# Substitutions in a minibinder against a PqqD family protein

The target, a PqqD family protein from Ignavibacteriales: MAKKEKPVLNYLELTPVYIVDFIDEGGMVTVLEPKFKKEWLKKLLKPVMKHENLKVRLDEIGSATWRLINGERKVQDIVNELVRIFGEKIDPADLRTTKFLTGLMHHDYITFKELTKERKY

The starting binder, 77 residues long: MVIIILISNKPNRIIIMIEYKDKNGKTFYFWYVYYKKDGKLYREYNEFMPFEPKPSPEMLKYADKIAEKFVKKLLKQ

Predicted starting complex, target first:
């Protein structure tokens, strides 16, 4: 009987990238979530819809986290900077930052470069 | 389908996340914080996402077992 080993990743070594548009107004970020994620649905429904994006406002800590995403910073670097800015307000910072980033990923606002896979066959 | 994600592995504190995708493709996330004192392991915190629909009691029990097994393995290193 063979048991399959489960994959193990190190979250702090991942590099987030945002994959949706956003507005930054004075350090407060509003994420522009597409109403329809599939292109064929967008084309089918476009004649009856006036708006193609939903606005999702991030709070102060969320906005700061979002603004630290530049496609080069690893999660560890983001956590370190947030601790410098907010101190004990985000303790334990590793946990709270990764929960927030996971929420962003779950809503398809970000992905991680190391998890993006392209298959060549 | 289960993925274990290490968040922090300090001498006295371990934080992990477990990603579980069910048969219908719905993804659940579980966070666990463990601390080590006097050679013993204590679970300090756990949480899950999404809250609606929440994970079933069976899924929570499964995630708990996976987390405990992994953290014990980590401590033996």
């Amino acid at each position: 009987m063979a048991k399959k080993e489960k994959p193990v990743l190190n979250y702090l070594e991942l590099t987030p990238v945002y994959i949706v548009d956003f507005i930054d107004e004075g350090g407060m970020v509003t994420v522009l979530e597409p109403k329809f994620k599939k292109e064929w649905l967008k084309k089918l429904l476009k004649p009856v819809m006036k708006h193609e994006n939903l606005k999702v406002r991030l709070d102060e800590i969320g906005s700061a986290t979002w603004r630290l995403i530049n496609g080069e910073r690893k999660v560890q670097d983001i956590v370190n900077e947030l601790v410098r800015i907010f101190g004990e307000k985000i303790d334990p910072a590793d946990l709270r930052t990764t929960k927030f980033l996971t929420g962003l990923m779950h809503h398809d606002y970000i992905t991680f470069k190391e998890l993006t896979k392209e298959r060549k066959y | 389908m289960v993925i274990i994600i290490l968040i922090s592995n300090k001498p006295n504190r371990i934080i992990i996340m477990i990603e579980y995708k069910d048969k219908n493709g719905k993804t659940f996330y579980f966070w666990y914080v463990y601390y080590k004192k006097d050679g013993k392991l204590y679970r300090e915190y756990n949480e899950f996402m999404p809250f609606e629909p929440k994970p079933s009691p069976e899924m929570l029990k499964y995630a708990d077992k996976i987390a405990e097994k992994f953290v014990k393995k980590l401590l033996k290193q």

The site has two parts. Binder strand 1 pairs, backbone to backbone, with the target segment from P7 to Y11. The face of the binder's sheet covers a target helix carrying D94, L95, T98, K99, T102 and H106. All structures and outcomes here are computed predictions, and experiments might show something else.

Round 1. K26N/W31F ranks better than the start and is carried forward. On binder strand 3, F31 covers target L95, K99 and T102 just as tryptophan does, so a smaller ring seems sufficient. Binder position 26 has no lasting contact in either form, but the two substitutions are not tested separately.

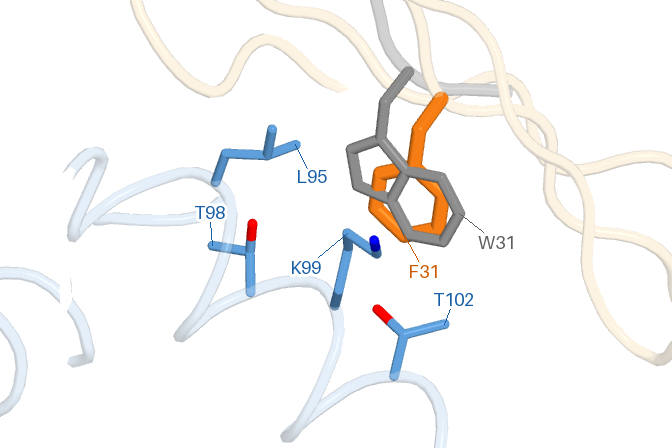
W31F beside target L95, T98, K99 and T102, with the old side chain gray, the new one orange and target residues blue. Dashes in these pictures mark polar contacts in a single prediction; the text counts only contacts that most of the models share.

Round 2. K10P/V33A/E47R ranks far worse than the best design so far and is dropped. No reliable pose emerges. Arginine would put a positive charge where binder E47 pairs with target K99, and proline could distort strand 1; either might contribute.

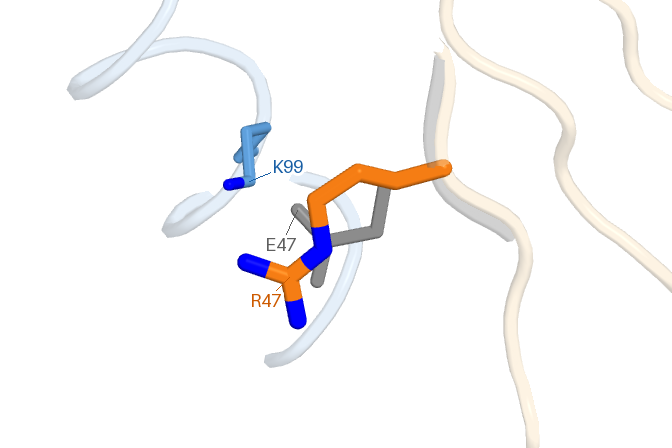
E47R near target K99, with the variant laid onto the earlier design's pose.

Round 3. I7Q ranks far worse and is discarded. Binder I7 rests against target Y11, D94 and T98, whereas glutamine only grazes target N10, L12 and D94. Binder I4 also loses its backbone hydrogen bond to target L9, suggesting that a nonpolar side chain at position 7 helps seat the whole strand.

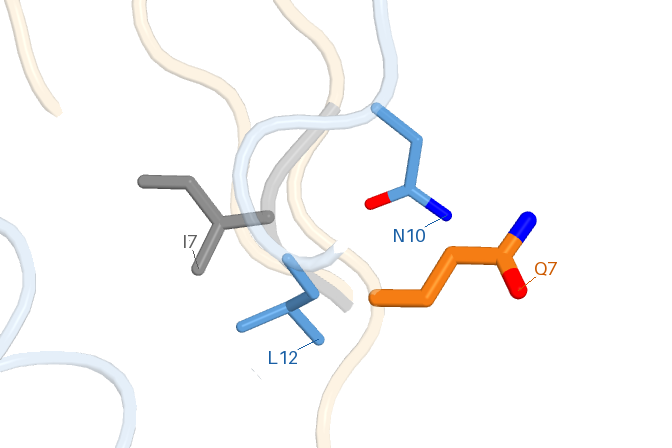
I7Q near target N10 and L12, with the old binder laid onto the new pose.

Round 4. With I4V/F31A/E47N, the design ranks worse and is set aside. The binder adopts a different pose: V4 loses the backbone bond to target L9, A31 leaves target L95 and K99, and N47 cannot form the salt bridge. With three contact points disturbed together, no single cause stands out.

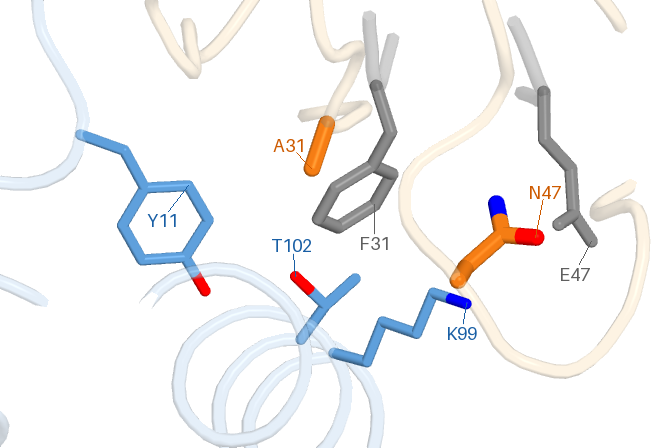
F31A/E47N near target Y11, K99 and T102, with the old binder laid onto the new pose.

Round 5. I7T/I15A/E47L ranks far worse and is not kept. The complex has no dependable pose, so only the old contacts offer clues. The substitutions trim the nonpolar surface facing target Y11, L95 and T98 and remove the charge opposite target K99.

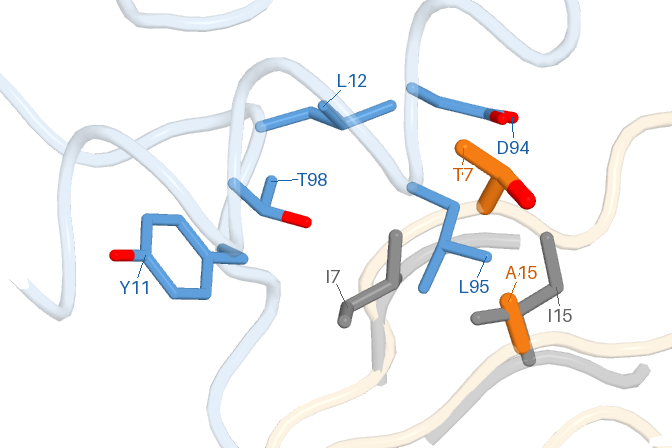
I7T/I15A near target Y11, D94, L95 and T98, with the variant laid onto the earlier design's pose.

Round 6. E19Q ranks about the same, and E19 stays. On binder strand 2, both side chains merely brush target M105, so the charge appears to matter little in this design.

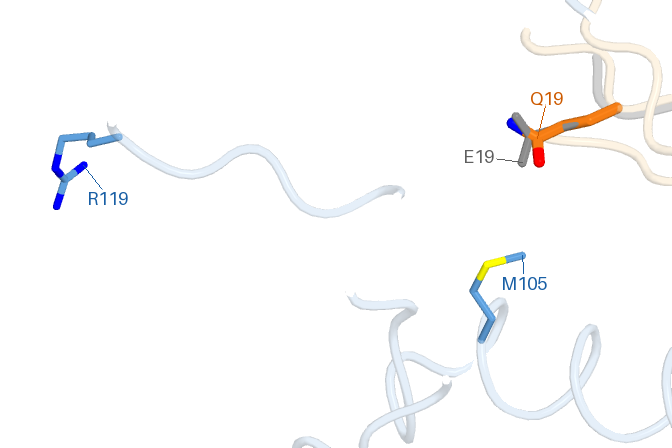
E19Q beside target M105 and R119.

Round 7. N12D/F51K/K69E ranks better and becomes the best design so far. None of these binder positions, two in loops and one in the helix, holds a steady target contact before or after. Elsewhere, binder I3 and I4 engage target P7, and binder I66 meets target K6. The benefit may be indirect; the contacts do not reveal its source.

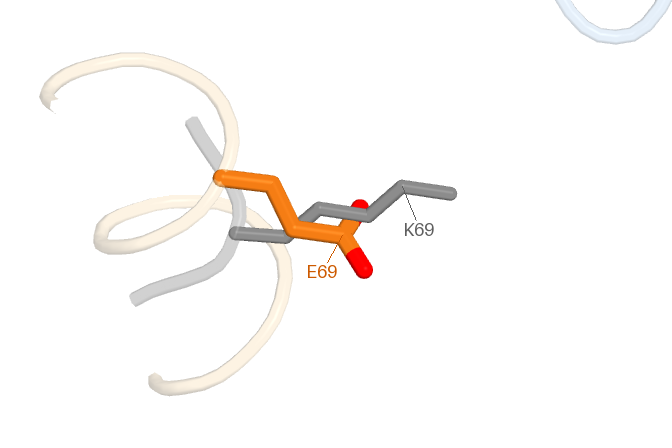
K69E, with no target residue near enough to draw.

Round 8. V2F/I7Y ranks far worse and is dropped. Binder F2 loses the packing against target K6, and Y7 only skims target N10, Y11 and L12. Binder I3 and I4 lose packing too. The rings may be too bulky for strand 1 to lie in place, and new salt bridges to target D94 and R119 do not compensate.

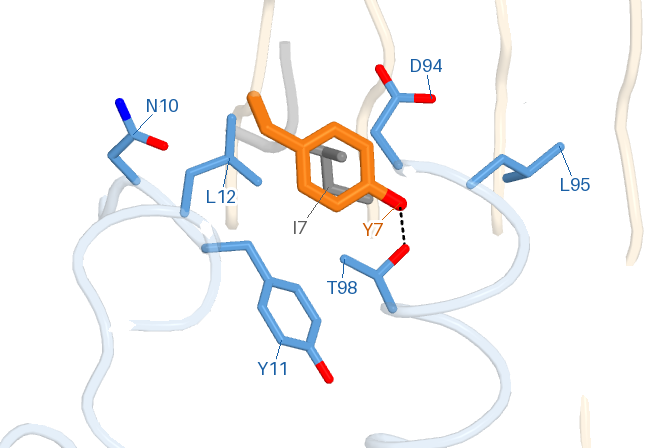
I7Y among target N10, Y11, L12, D94, L95 and T98.

Round 9. M17F ranks far worse, so methionine stays. From strand 2, binder M17 reaches target Y11 and T102, while the variant cannot be placed with confidence. A flexible chain probably fits this space in a way that a rigid ring cannot.

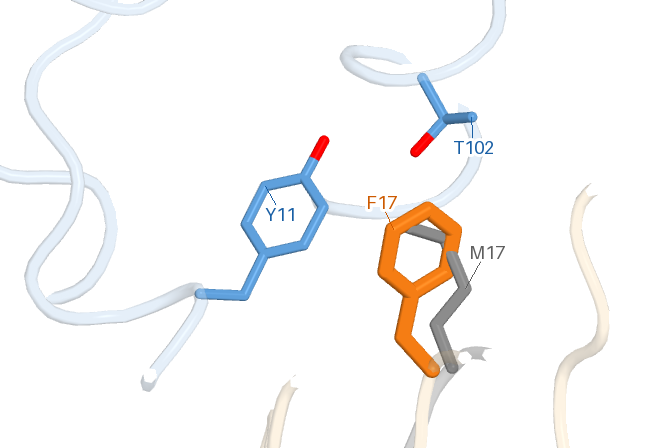
M17F beside target Y11 and T102.

Round 10. Y29S leaves the ranking essentially unchanged and is not adopted. Binder Y29, on strand 3, lies against target T102, M105 and H106. Serine instead hydrogen-bonds to that histidine, which binder T27 now also touches. These contacts may make up for the missing ring.

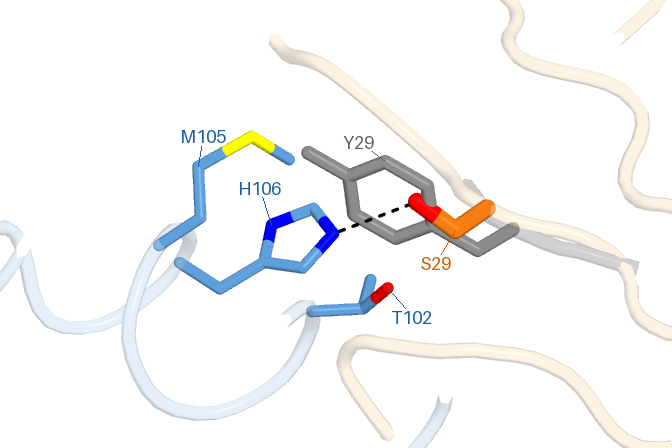
Y29S beside target T102, M105 and H106.

Round 11. M17L/Y62Q ranks far worse and is discarded. Binder L17 keeps target Y11 but no longer reaches T102, while Q62 in the binder helix gives up a faint contact with target K6. Together with round 9, this suggests that methionine's long, unbranched shape matters, though Y62Q may share the blame.

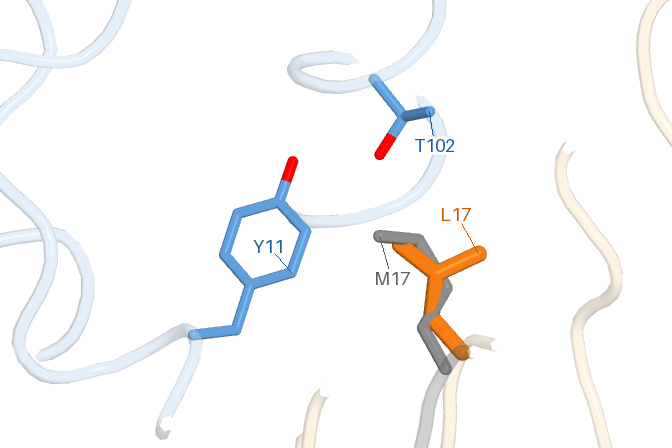
M17L beside target Y11 and T102.

Round 12. The I7V/Y45S variant ranks worse and is set aside. Binder V7 retains target Y11 and T98 but loses D94. On binder strand 4, S45 gives up tyrosine's packing against target L95 and its hydrogen bond to K99. New salt bridges to target D94 apparently cannot offset the thinner packing.

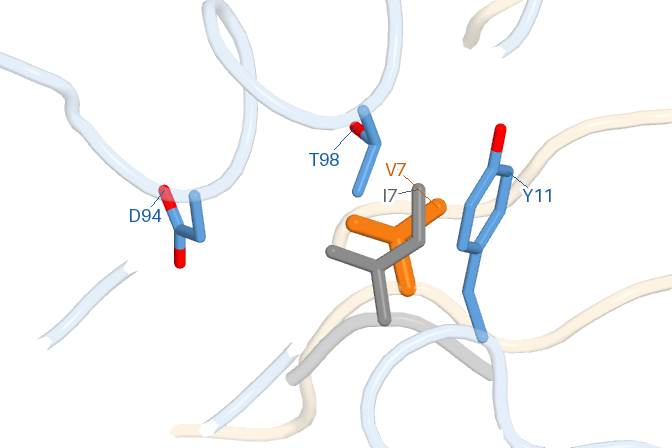
I7V beside target Y11, D94 and T98.

Round 13. L6A/Y29N/Y45A ranks far worse and is not kept. Binder A6 preserves the backbone bonds to target L9 and Y11, and N29 still reaches target T102 and H106. However, binder A45 loses touch with the target, and F31 leaves target L95. Shrinking three large side chains together may remove too much support from the sheet and its interface.

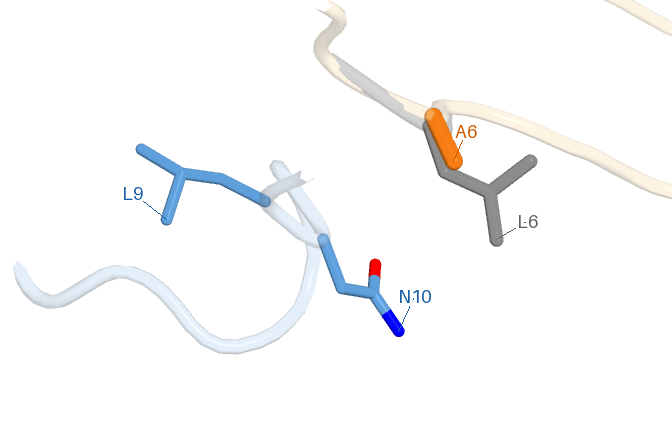
L6A beside target L9 and N10.

Round 14. I5Y ranks better and is carried forward. On binder strand 1, tyrosine keeps isoleucine's contacts with target L9 and Y11, extends to L14 and hydrogen-bonds to R119. Binder E19 also gains a salt bridge to that arginine. Tyrosine seems to suit a nonpolar patch with a polar rim, offering a ring to one and a hydroxyl to the other.

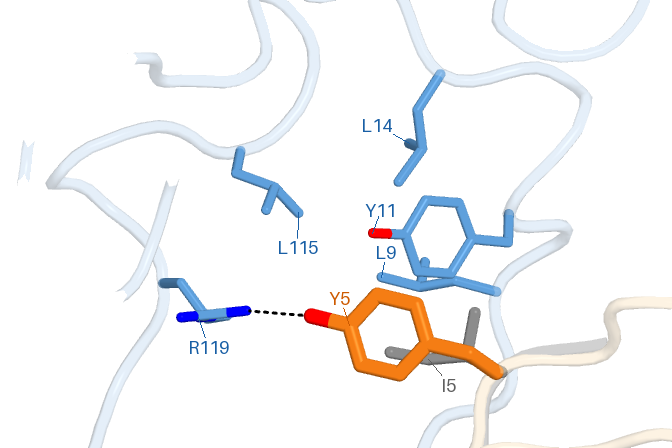
I5Y among target L9, Y11, L14, L115 and R119.

Round 15. With F31Q/F70Y, the design ranks worse and is dropped. Binder F31 spans target L95, T98, K99 and T102, of which glutamine keeps only L95. Either ring at binder position 70 contacts target V8, so the lost coverage of the target helix is the likelier cause.

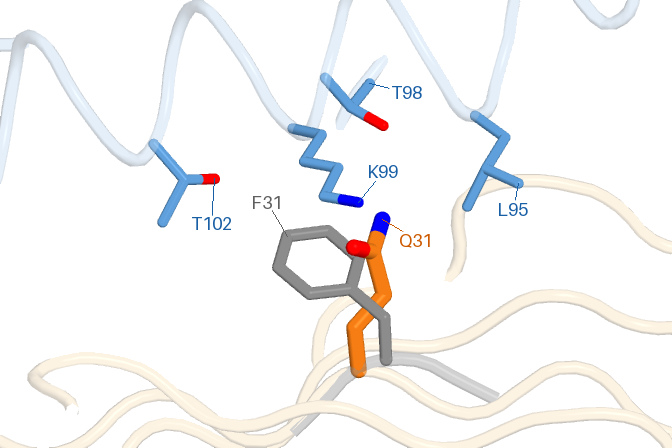
F31Q beside target L95, T98, K99 and T102.

Round 16. S8I/V71I ranks far worse and is discarded. The hydrogen bond from binder S8 to target D94 disappears, the pose shifts, and binder I4 loses its backbone bond to target L9. Binder position 71 has no steady target contact either way. Extra bulk at either position may displace strand 1.

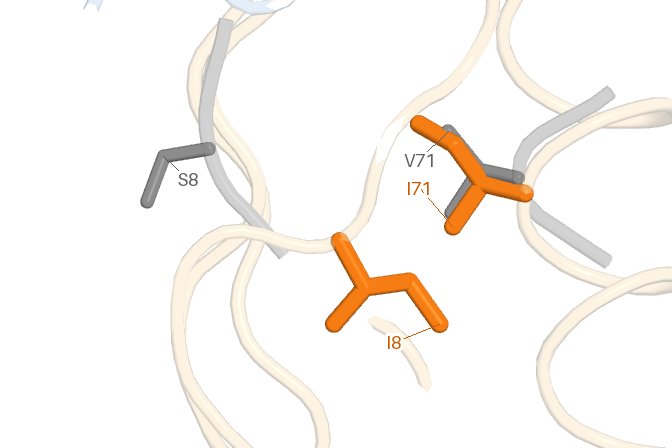
S8I/V71I, with the old binder laid onto the new pose and no target residue near enough to draw.

Round 17. S8A/I66M ranks about level with the best design so far and is not adopted. Binder A8 only grazes target D94, as M66 does target K6, while binder K10 gains a salt bridge to that aspartate. Serine's hydrogen bond looks dispensable, which points toward bulk as the problem in round 16.

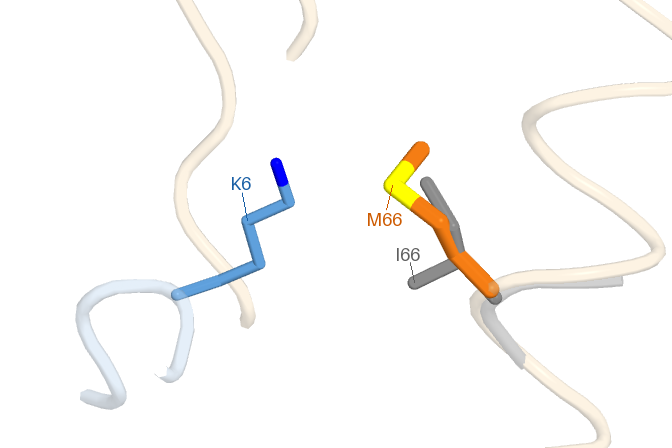
I66M beside target K6.

Round 18. E47D/F70K makes no appreciable difference to the ranking and is not kept. Binder D47 maintains the salt bridge to target K99 despite being shorter. Binder K70 still leans on target V8, presumably through the nonpolar part of its chain.

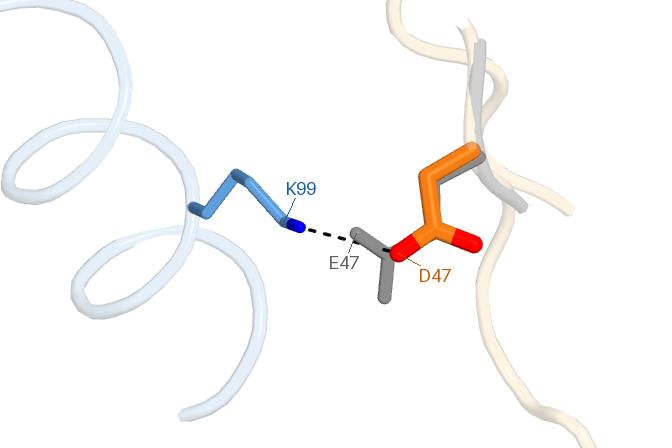
E47D beside target K99.

Round 19. Y45I ranks about the same, and tyrosine stays. Binder I45 makes only light contact with target L95 and has no hydrogen bond to K99. That bond therefore seems optional, and its loss alone is unlikely to explain rounds 12 and 13.

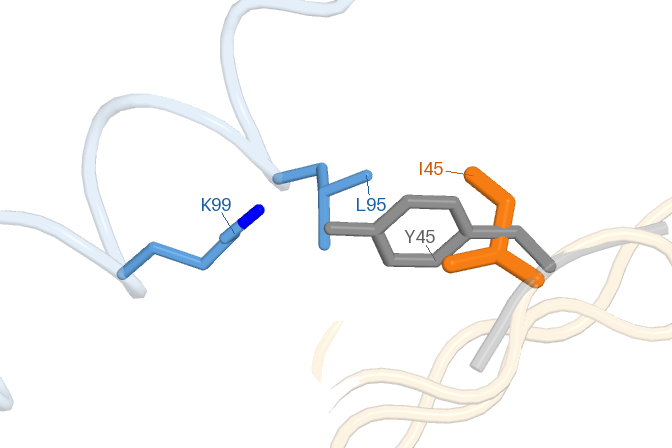
Y45I beside target L95 and K99.

The best design overall comes from round 14 and carries I5Y/N12D/K26N/W31F/F51K/K69E. It ranks far better than the start, and its interface is predicted with confidence.

Its sequence is: MVIIYLISNKPDRIIIMIEYKDKNGNTFYFFYVYYKKDGKLYREYNEFMPKEPKPSPEMLKYADKIAEEFVKKLLKQ

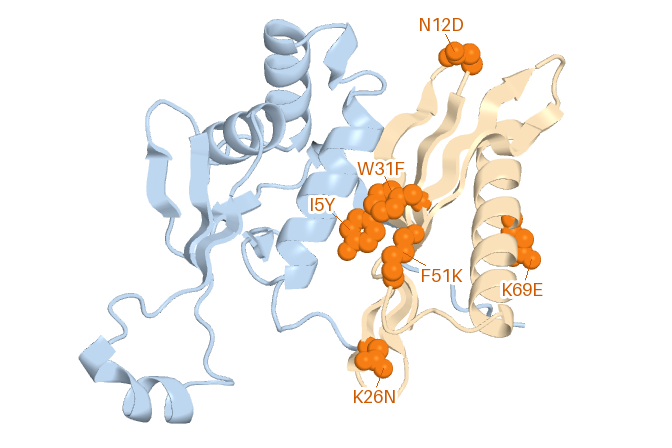
The final complex, with the target pale blue, the binder pale orange and side chains that differ from the start as orange spheres.

Against this target, the predictions favor a binder whose first strand stays closely paired, with the backbones of I4 and L6 bonded to target P7, L9 and Y11. On that strand they favor tyrosine at position 5, reaching target L14 and R119; this is the only gain traced to a single substitution. They also favor isoleucine at binder position 7 and probably a small residue at 8.

Over the target helix, the favored binder residues are a flexible M17 between target Y11 and T102, an aromatic F31 across target L95 to T102, and an acid at position 47 facing target K99. The evidence for the last two comes from combined substitutions. Binder positions 19, 29, 45, 66 and 70 each tolerate at least one alternative.

For predicted binding, avoid glutamine at binder position 7 and phenylalanine at 17, each costly on its own. The combined substitutions also argue against a bulky ring at 7, a small or polar residue at 31, losing the negative charge at 47, and shrinking several interface side chains at once. Salt bridges gained elsewhere do not rescue designs that lose their packing along strand 1.